# Reading the interface of a minibinder, edit by edit

Our starting design is a helical minibinder of 76 residues, set against an IPExxxVDY family protein from Cytophagales. Every structure and binding outcome here comes from computation rather than experiment.

The target: MKRSRLLVDYEFDFTLMALLSPLREYKLAWYINQLLHIRLVKEKDIQLNFTNQPNLCISNYIFATEHSILRLLKNRSVGDEEQGFLLPELKQFDYLIMLQGEGDFFDKEELPAVLKNIPTVEFVKPVEVNDLKSKENLIF

The starting binder: MKKKKSKKKSEEEEEKFERRRRKKFKKTLKKMYKKLSPEEKEDLSEIMKILEETGDLELAKNLFRNFLLKFRKEQQ

The two are predicted to dock like this:
């Protein structure tokens, strides 16, 4: 109850989808850029530092507007082959798409269909963040 | 040029969004602080102080994540 109660006050203010695709990150970013007419850019890795578990280093591409930020995240941590997922309960998925804010630069209702049109994207799964065991890992 | 102008606009918009994220996070921490025990308040107040003094959202969120994970383990 206490743990549940504290986390309820933290708003995960984003939409999350998981993607299964063998594409390399830069190629996936390129397709998303073409289809949504945006410019995802590789940014510095997200460092997740933990007191009592291995750290994670997460590769990401970012496109930001005044009201939103879209991230393409590689689920497997870079440089850490054995301890290495942002969301371990979704380890079968290669990528996560995270949209914070309103997404005024595209029709977000169309985002799943757009992603399914990318060659070699095999599966797109909307993810309910509050059901995730590792949702604290998304606090960055 | 178009390329230069587009990059500058994107950087300005990202900065505005980051300011909104920081402001919202400060508000969330204050709301949560009111519900904590005295010991928990001390831990969270250090995170709030770091965020206020440095503006470093990345560091503050790293500390906050570990604060929440501490409760997760203590609850079972």
């Amino acid at each position: 109850m206490k743990r549940s109660r504290l986390l309820v006050d933290y708003e995960f203010d984003f939409t999350l989808m998981a993607l299964l695709s063998p594409l390399r990150e830069y190629k996936l970013a390129w397709y998303i850029n073409q289809l949504l007419h945006i410019r995802l850019v590789k940014e510095k890795d997200i460092q997740l530092n933990f007191t009592n578990q291995p750290n994670l280093c997460i590769s990401n591409y970012i496109f930001a507007t005044e009201h939103s930020i879209l991230r393409l995240l590689k689920n497997r941590s870079v440089g850490d082959e054995e301890q290495g997922f942002l969301l371990p309960e979704l380890k079968q998925f290669d990528y996560l798409i995270m949209l914070q804010g309103e997404g005024d630069f595209f029709d977000k209702e169309e985002l799943p269909a757009v992603l399914k049109n990318i060659p070699t994207v095999e599966f797109v799964k909307p993810v309910e963040v509050n059901d995730l065991k590792s949702k604290e890992n998304l606090i960055f | 040029m178009k390329k230069k102008k587009s990059k500058k606009k994107s950087e300005e918009e990202e900065e505005k969004f980051e300011r909104r994220r920081r402001k919202k996070f400060k508000k969330t921490l204050k709301k949560m602080y009111k519900k904590l025990s005295p010991e928990e308040k001390e831990d969270l107040s250090e995170i709030m102080k770091i965020l206020e003094e440095t503006g470093d959202l990345e560091l503050a969120k790293n500390l906050f994540r570990n604060f929440l994970l501490k409760f997760r383990k203590e609850q079972q």

The binder's first helix runs from the target's A64–I69 stretch across to Y10 and L6. Its third helix meets the target's Q47–T51 segment and C-terminal residues, including E136, I139 and F140. Each design edits the baseline, our best binder so far.

## 1. R20M, E58H, F64Y

This variant is predicted to associate less readily than the baseline. On the first helix, methionine cannot keep R20's hydrogen bonds to target H67 and the E66 backbone. On the third, H58 trades a salt bridge with target K44 for packing on Q47, and Y64 loses target Y10. The pose shifts, and any of these losses may contribute.

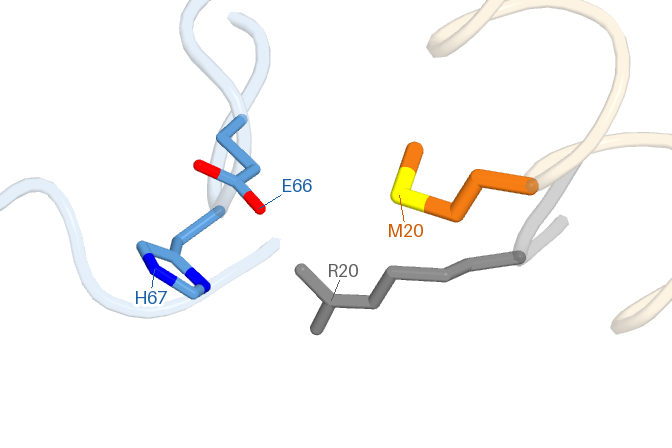
R20M beside target E66 and H67, with the old side chain gray, the new one orange and target residues blue. Throughout, dashed lines are the polar contacts of just the one model drawn; the text counts only contacts that most of the models share.

## 2. E13S, M32Y, K61M

Carrying these edits, the binder is expected to attach far less firmly. Short S13 lets go of target T65, and bulky Y32 moves from target L6 to V8. M61 still packs on target F140, but loses I139 and the hydrogen bond to the F140 backbone. Again the binder shifts.

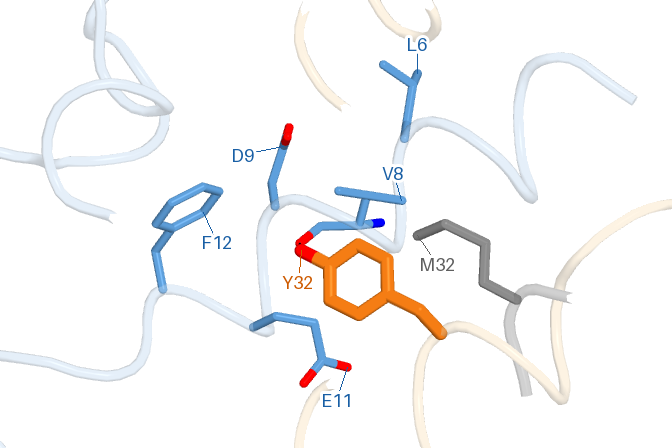
M32Y with target L6, V8 and D9.

## 3. K61L, R65P, Q75D

The prediction here is a large setback. No reliable pose emerges, so we reason from the old contacts. Binder R65 packs on target L48, F50 and E136 and hydrogen-bonds to the E136 and I139 backbone. Proline offers no such reach and may disrupt the third helix, while leucine cannot replace K61's hydrogen bond.

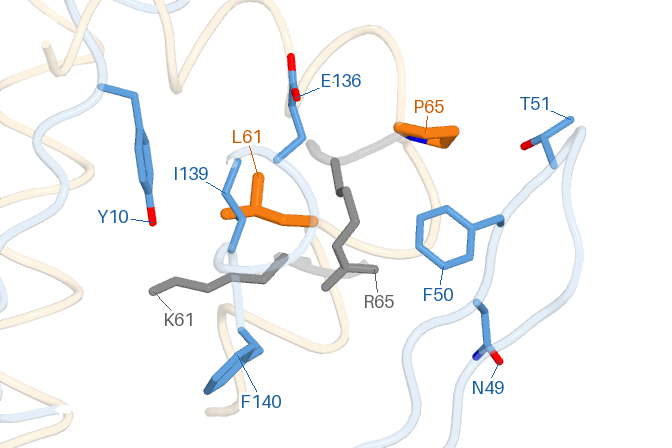
R65P and K61L laid onto the earlier pose, near target F50, E136, I139 and F140.

## 4. R20Q, E58Q, Q75E

We make these changes, and predicted binding declines. Q20 is polar but shorter than arginine, and only grazes target E66. Neutral Q58 gives up the salt bridge to target K44, and E75 leaves target R3. The losses at binder positions 20 and 58 echo design 1, though we cannot separate them.

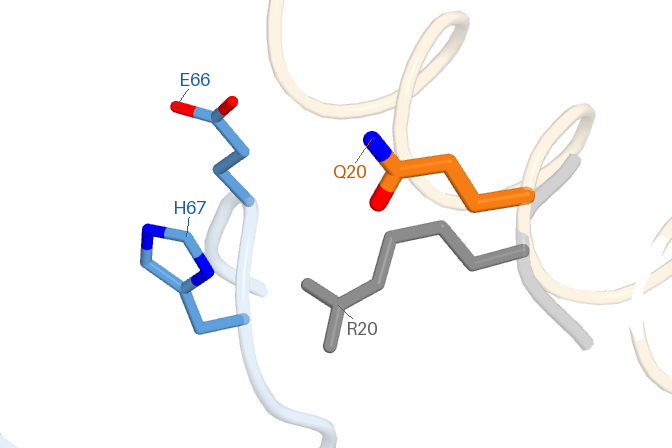
R20Q beside target E66 and H67.

## 5. L68E, R72Y, Q75E

Incorporating these edits sharply reduces predicted affinity, and the model cannot place the binder with confidence. E68 would put a charge near the target's nonpolar L6, L7 and I139 and its acidic E136. Y72 also removes a salt bridge to E136, so a charge mismatch is plausible.

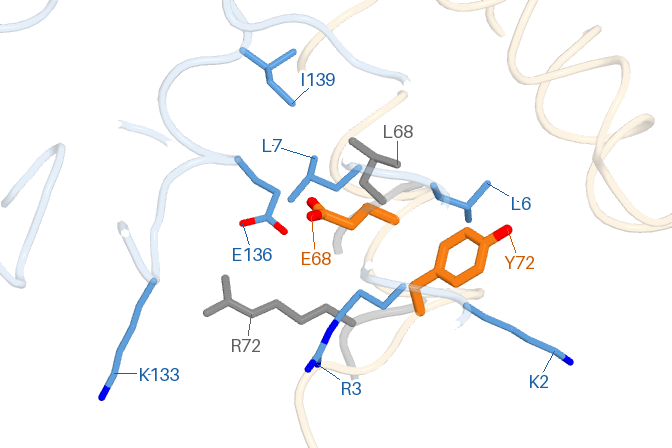
L68E and R72Y laid onto the earlier pose, near target L6, L7, E136 and I139.

## 6. K16R, F17W, R65Q

Relative to the baseline, this design is predicted to bind far worse, with no dependable pose. Tryptophan may crowd the target's E66–I69 stretch, where binder F17 sits. Glutamine removes the charge and some of the reach of binder R65.

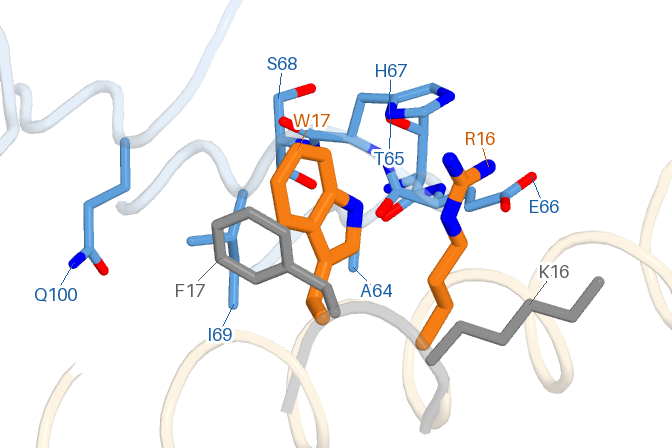
F17W and K16R laid onto the earlier pose, along target E66–I69.

## 7. R21H, R65I, L68A

This variant is modelled to associate far less readily, and its placement is uncertain. Isoleucine's side chain cannot donate R65's hydrogen bonds. H21 may fall short of the target's F140 backbone, and A68 offers less nonpolar surface.

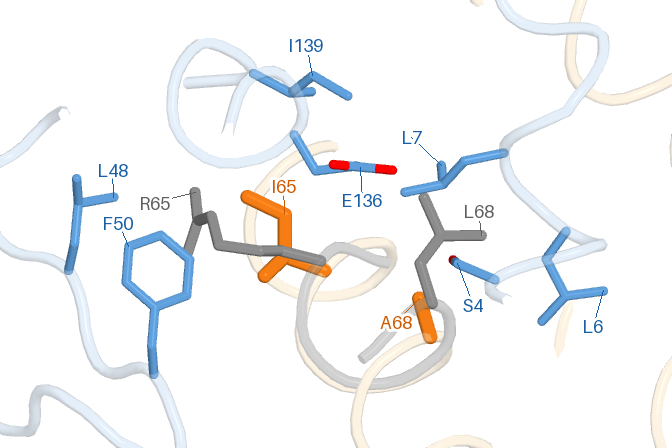
R65I and L68A with target L7, F50, E136 and I139.

## 8. E58D, N62F, L68I

With these edits, the binder is expected to hold far less firmly, and no convincing complex forms. Two edits look conservative, although branched isoleucine suits a helix less well than leucine. Phenylalanine stands out, since it cannot replace N62's hydrogen bonds to the backbone of target Q47 and N49.

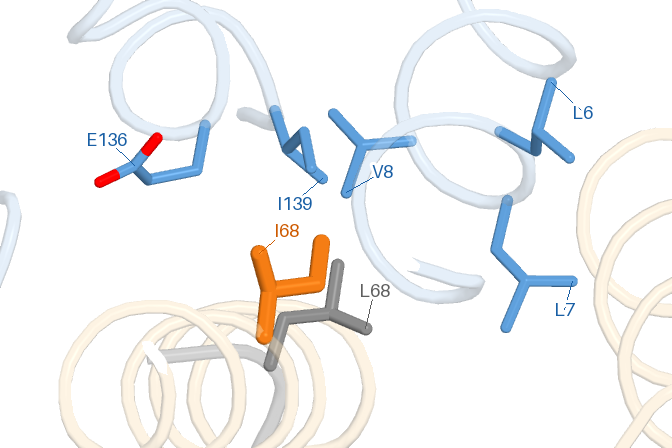
L68I near target L6, L7, E136 and I139.

## 9. R21I, R65F, N66Y

In sum, this is a large predicted setback, without a settled pose. Binder R21 and R65 hydrogen-bond to the target's C-terminal backbone, and N66 to target N49 and T51. Larger nonpolar surfaces probably cannot stand in for that polar network.

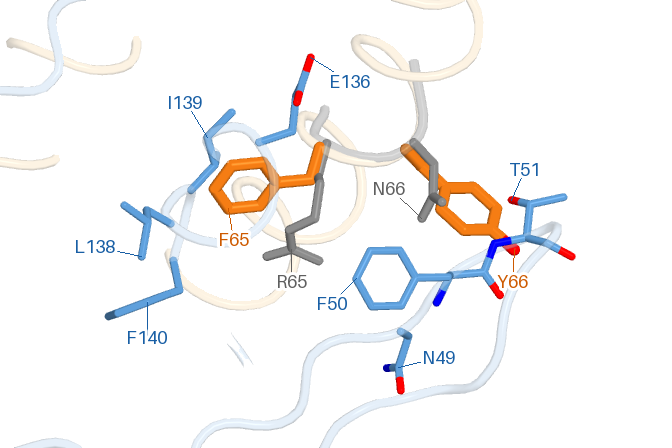
N66Y and R65F laid onto the earlier pose, near target N49, F50, T51 and E136.

## 10. K4F, S10Q, K31R

We make these changes, and predicted binding improves. None of the old first-helix residues has a steady target contact. Now the longer Q10 packs on target F63, R31 hydrogen-bonds to the target's D9 backbone, and F4 brushes target I38 and R39. The gain plausibly comes from extending the interface. All three edits enter the baseline.

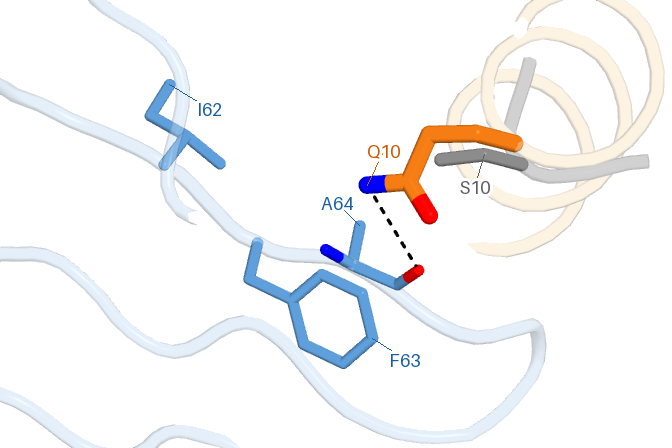
S10Q beside target I62, F63 and A64.

## 11. S6D, K24Y, L36F

Incorporating these edits greatly reduces predicted affinity. Y24 hydrogen-bonds to target E11 but gives up the salt bridge with D13, and this acidic patch may prefer a positive charge. Meanwhile F36 moves from target L6 to V8, binder F67 also loses L6, and D6 hardly reaches target R39.

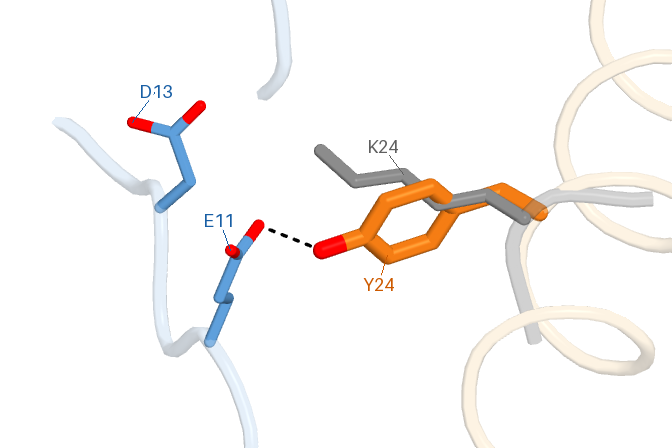
K24Y beside target E11 and D13.

## 12. E13N, F17V, R72K

This design is predicted to bind about the same, so the baseline stands. Smaller V17 keeps only target I69, while N13 gains packing and a backbone hydrogen bond at target A64, perhaps compensating. K72 preserves arginine's charge and its bonds to target K133 and E136.

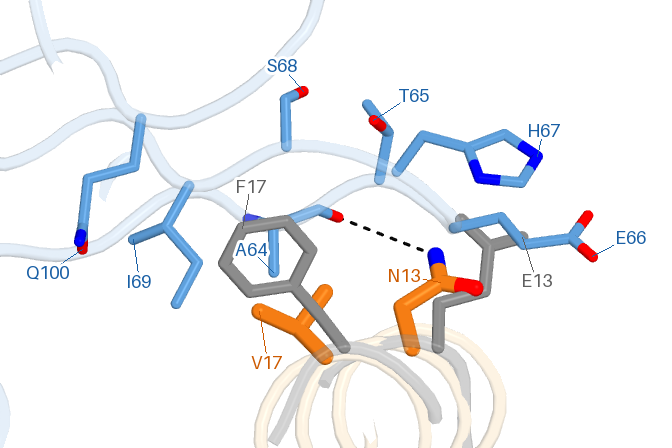
F17V and E13N along target A64–I69.

## 13. K35A, L36A, R72G

This variant is expected to associate about as readily as the baseline, which we keep. That is striking, because salt bridges to target D9 and E136 disappear, along with L36's packing on target L6. Those contacts may be dispensable, or offset as binder E40 and L68 settle onto target L6 and L7.

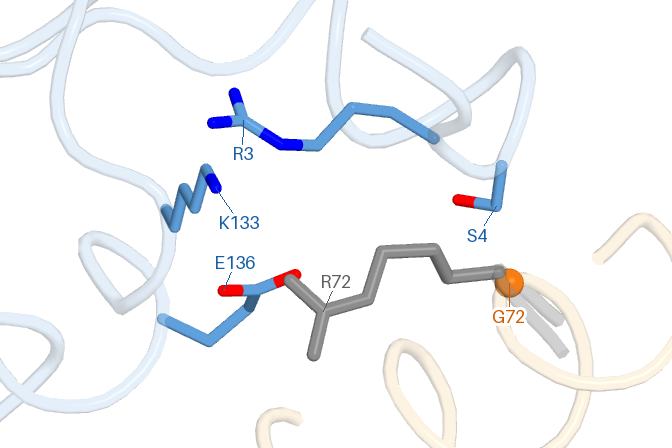
R72G with target R3, S4, K133 and E136.

## 14. E13A, R65H, Q75D

Carrying these edits, the binder is predicted to attach far less firmly. A13 still packs but loses its hydrogen bond to target E66, and D75 stays peripheral. H65 bonds to target N137 but loses L48 and the backbone bonds to E136 and I139. Nearby, binder L68 and L69 lose packing, suggesting that arginine helps seat this helix.

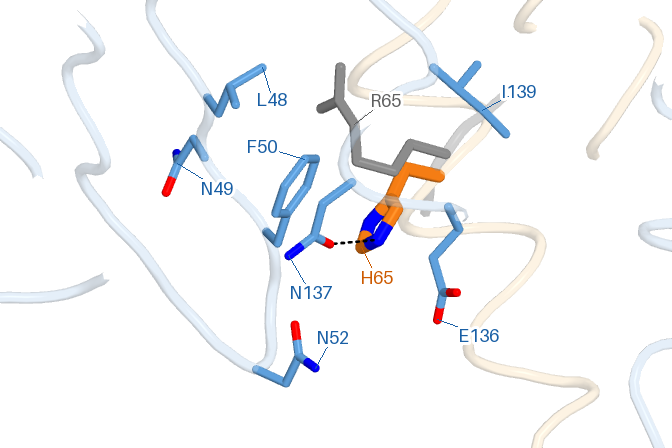
R65H with target L48, F50, E136, N137 and I139.

## 15. E13N, E14Y, N62Q

The predicted result is an improvement. Binder E14 sits near the target's like-charged E43; tyrosine removes that pairing, packs on target I62 and I69, and hydrogen-bonds to R71. N13 bonds to the target's A64 backbone, and Q62 keeps the bonds to target Q47 and N49. Tyrosine is an appealing explanation, but it is not tested alone. We carry all three edits forward.

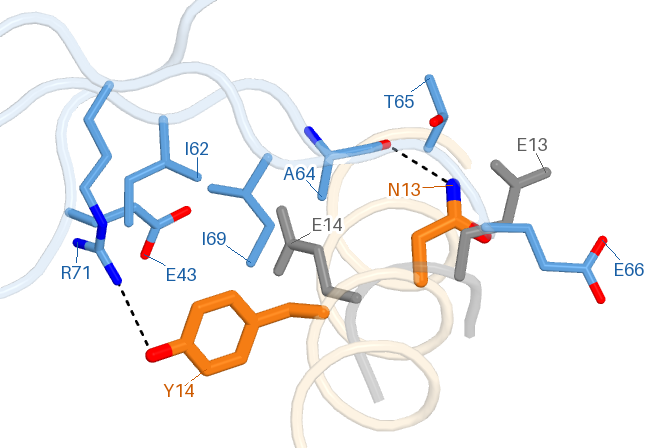
E13N and E14Y with target E43, I62, A64, I69 and R71.

## 16. K7R, F17V, E40Q

We make these changes, and predicted binding is about unchanged, so the baseline stays. V17 retains target H67–I69 but loses Q100 and G101, suggesting again that the ring is optional. On the second helix, Q40 drops a salt bridge with target R5. Binder position 7 makes no lasting contact either way.

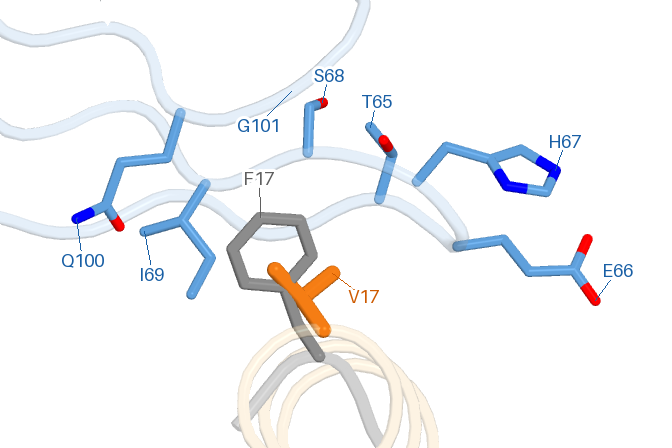
F17V with target H67–I69, Q100 and G101.

## 17. K2N, K61N, Q62I

Incorporating these edits cuts predicted affinity steeply. N2 stays off the target, and N61 keeps lysine's contacts, though not its charge. I62 loses the backbone hydrogen bonds to target Q47 and N49, and binder R65 and N66 lose contacts nearby. As in design 8, the missing amide is a likely cause.

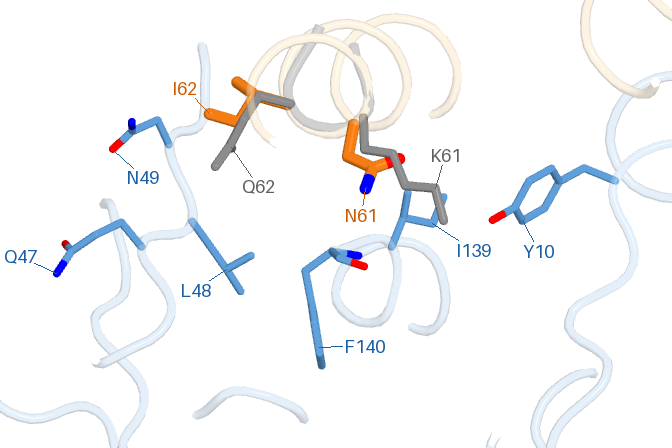
K61N and Q62I with target Q47, N49, I139 and F140.

## 18. F17V, R20V, F25L

Relative to the baseline, this design is predicted to bind worse. V20 loses the target's E66 backbone, and L25 only skims target Y10, where phenylalanine packs. Since two designs tolerate V17, those losses are the likelier causes.

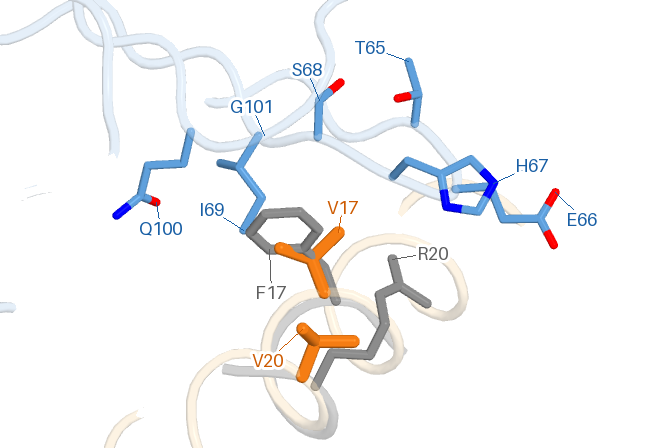
F17V and R20V along target T65–I69.

## 19. N13K, F17S, R21A

This variant is modelled to associate far less readily. K13 loses its hydrogen bond to target A64, and small, polar S17 keeps only target I69. A21 no longer sits against the like charge of target R71, but it also loses the F140 backbone. The first helix seems to surrender too many holds at once.

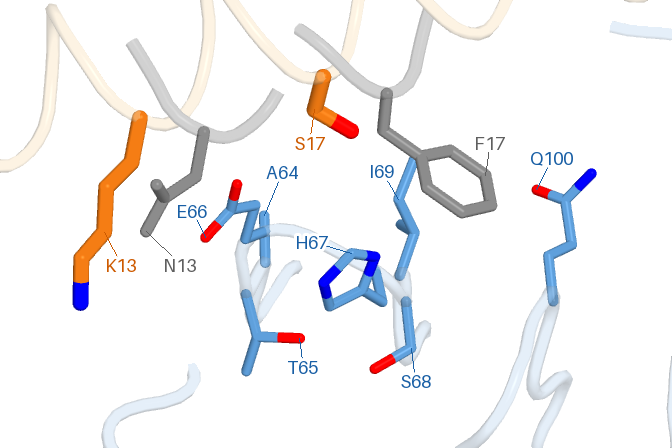
F17S and N13K along target A64–I69.

## What this target wants

The best binder overall is design 15, which carries K4F, S10Q, E13N, E14Y, K31R and N62Q. It is predicted to bind better than the start, with a confidently modelled interface.

Its sequence: MKKFKSKKKQEENYEKFERRRRKKFKKTLKRMYKKLSPEEKEDLSEIMKILEETGDLELAKQLFRNFLLKFRKEQQ

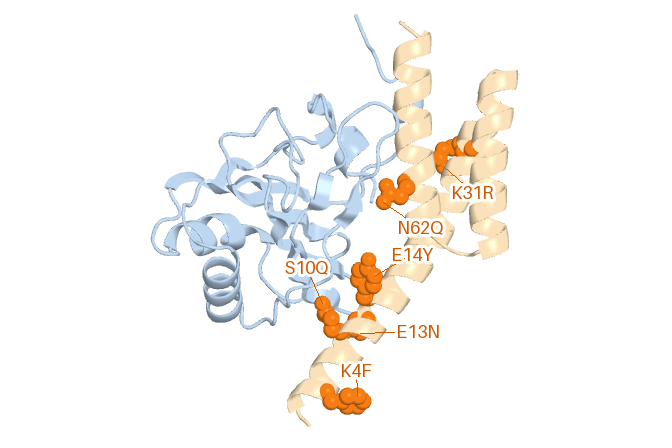
The final complex, with the target pale blue, the binder pale orange and the changed side chains as orange spheres.

Because edits come in groups, each positional preference is an inference. On the binder's third helix, the predictions favor arginine at 65, against target L48, F50 and the C-terminal backbone; every design replacing it fares far worse. They also favor an amide at 62 for the target's Q47 and N49 backbone, lysine at 61, and leucine at 68 beside target L6 and L7. Binder N66 bonds to target N49 and T51 within this same patch.

On the first helix, they favor arginines at 20 and 21 for backbone hydrogen bonds, lysine at 24 for target E11 and D13, and phenylalanine at 25 on target Y10. Binder Q10, N13, Y14 and R31 extend that surface. Position 17 accepts phenylalanine or valine, while 35, 36 and 72 tolerate trimming together.

The predictions argue against replacing backbone-bonding side chains at 20, 21, 62 and 65 with nonpolar ones, against an acid at 68, and against aromatic bulk at 32 or 36 near target L6. They favor adding contacts at the edges while preserving that polar core.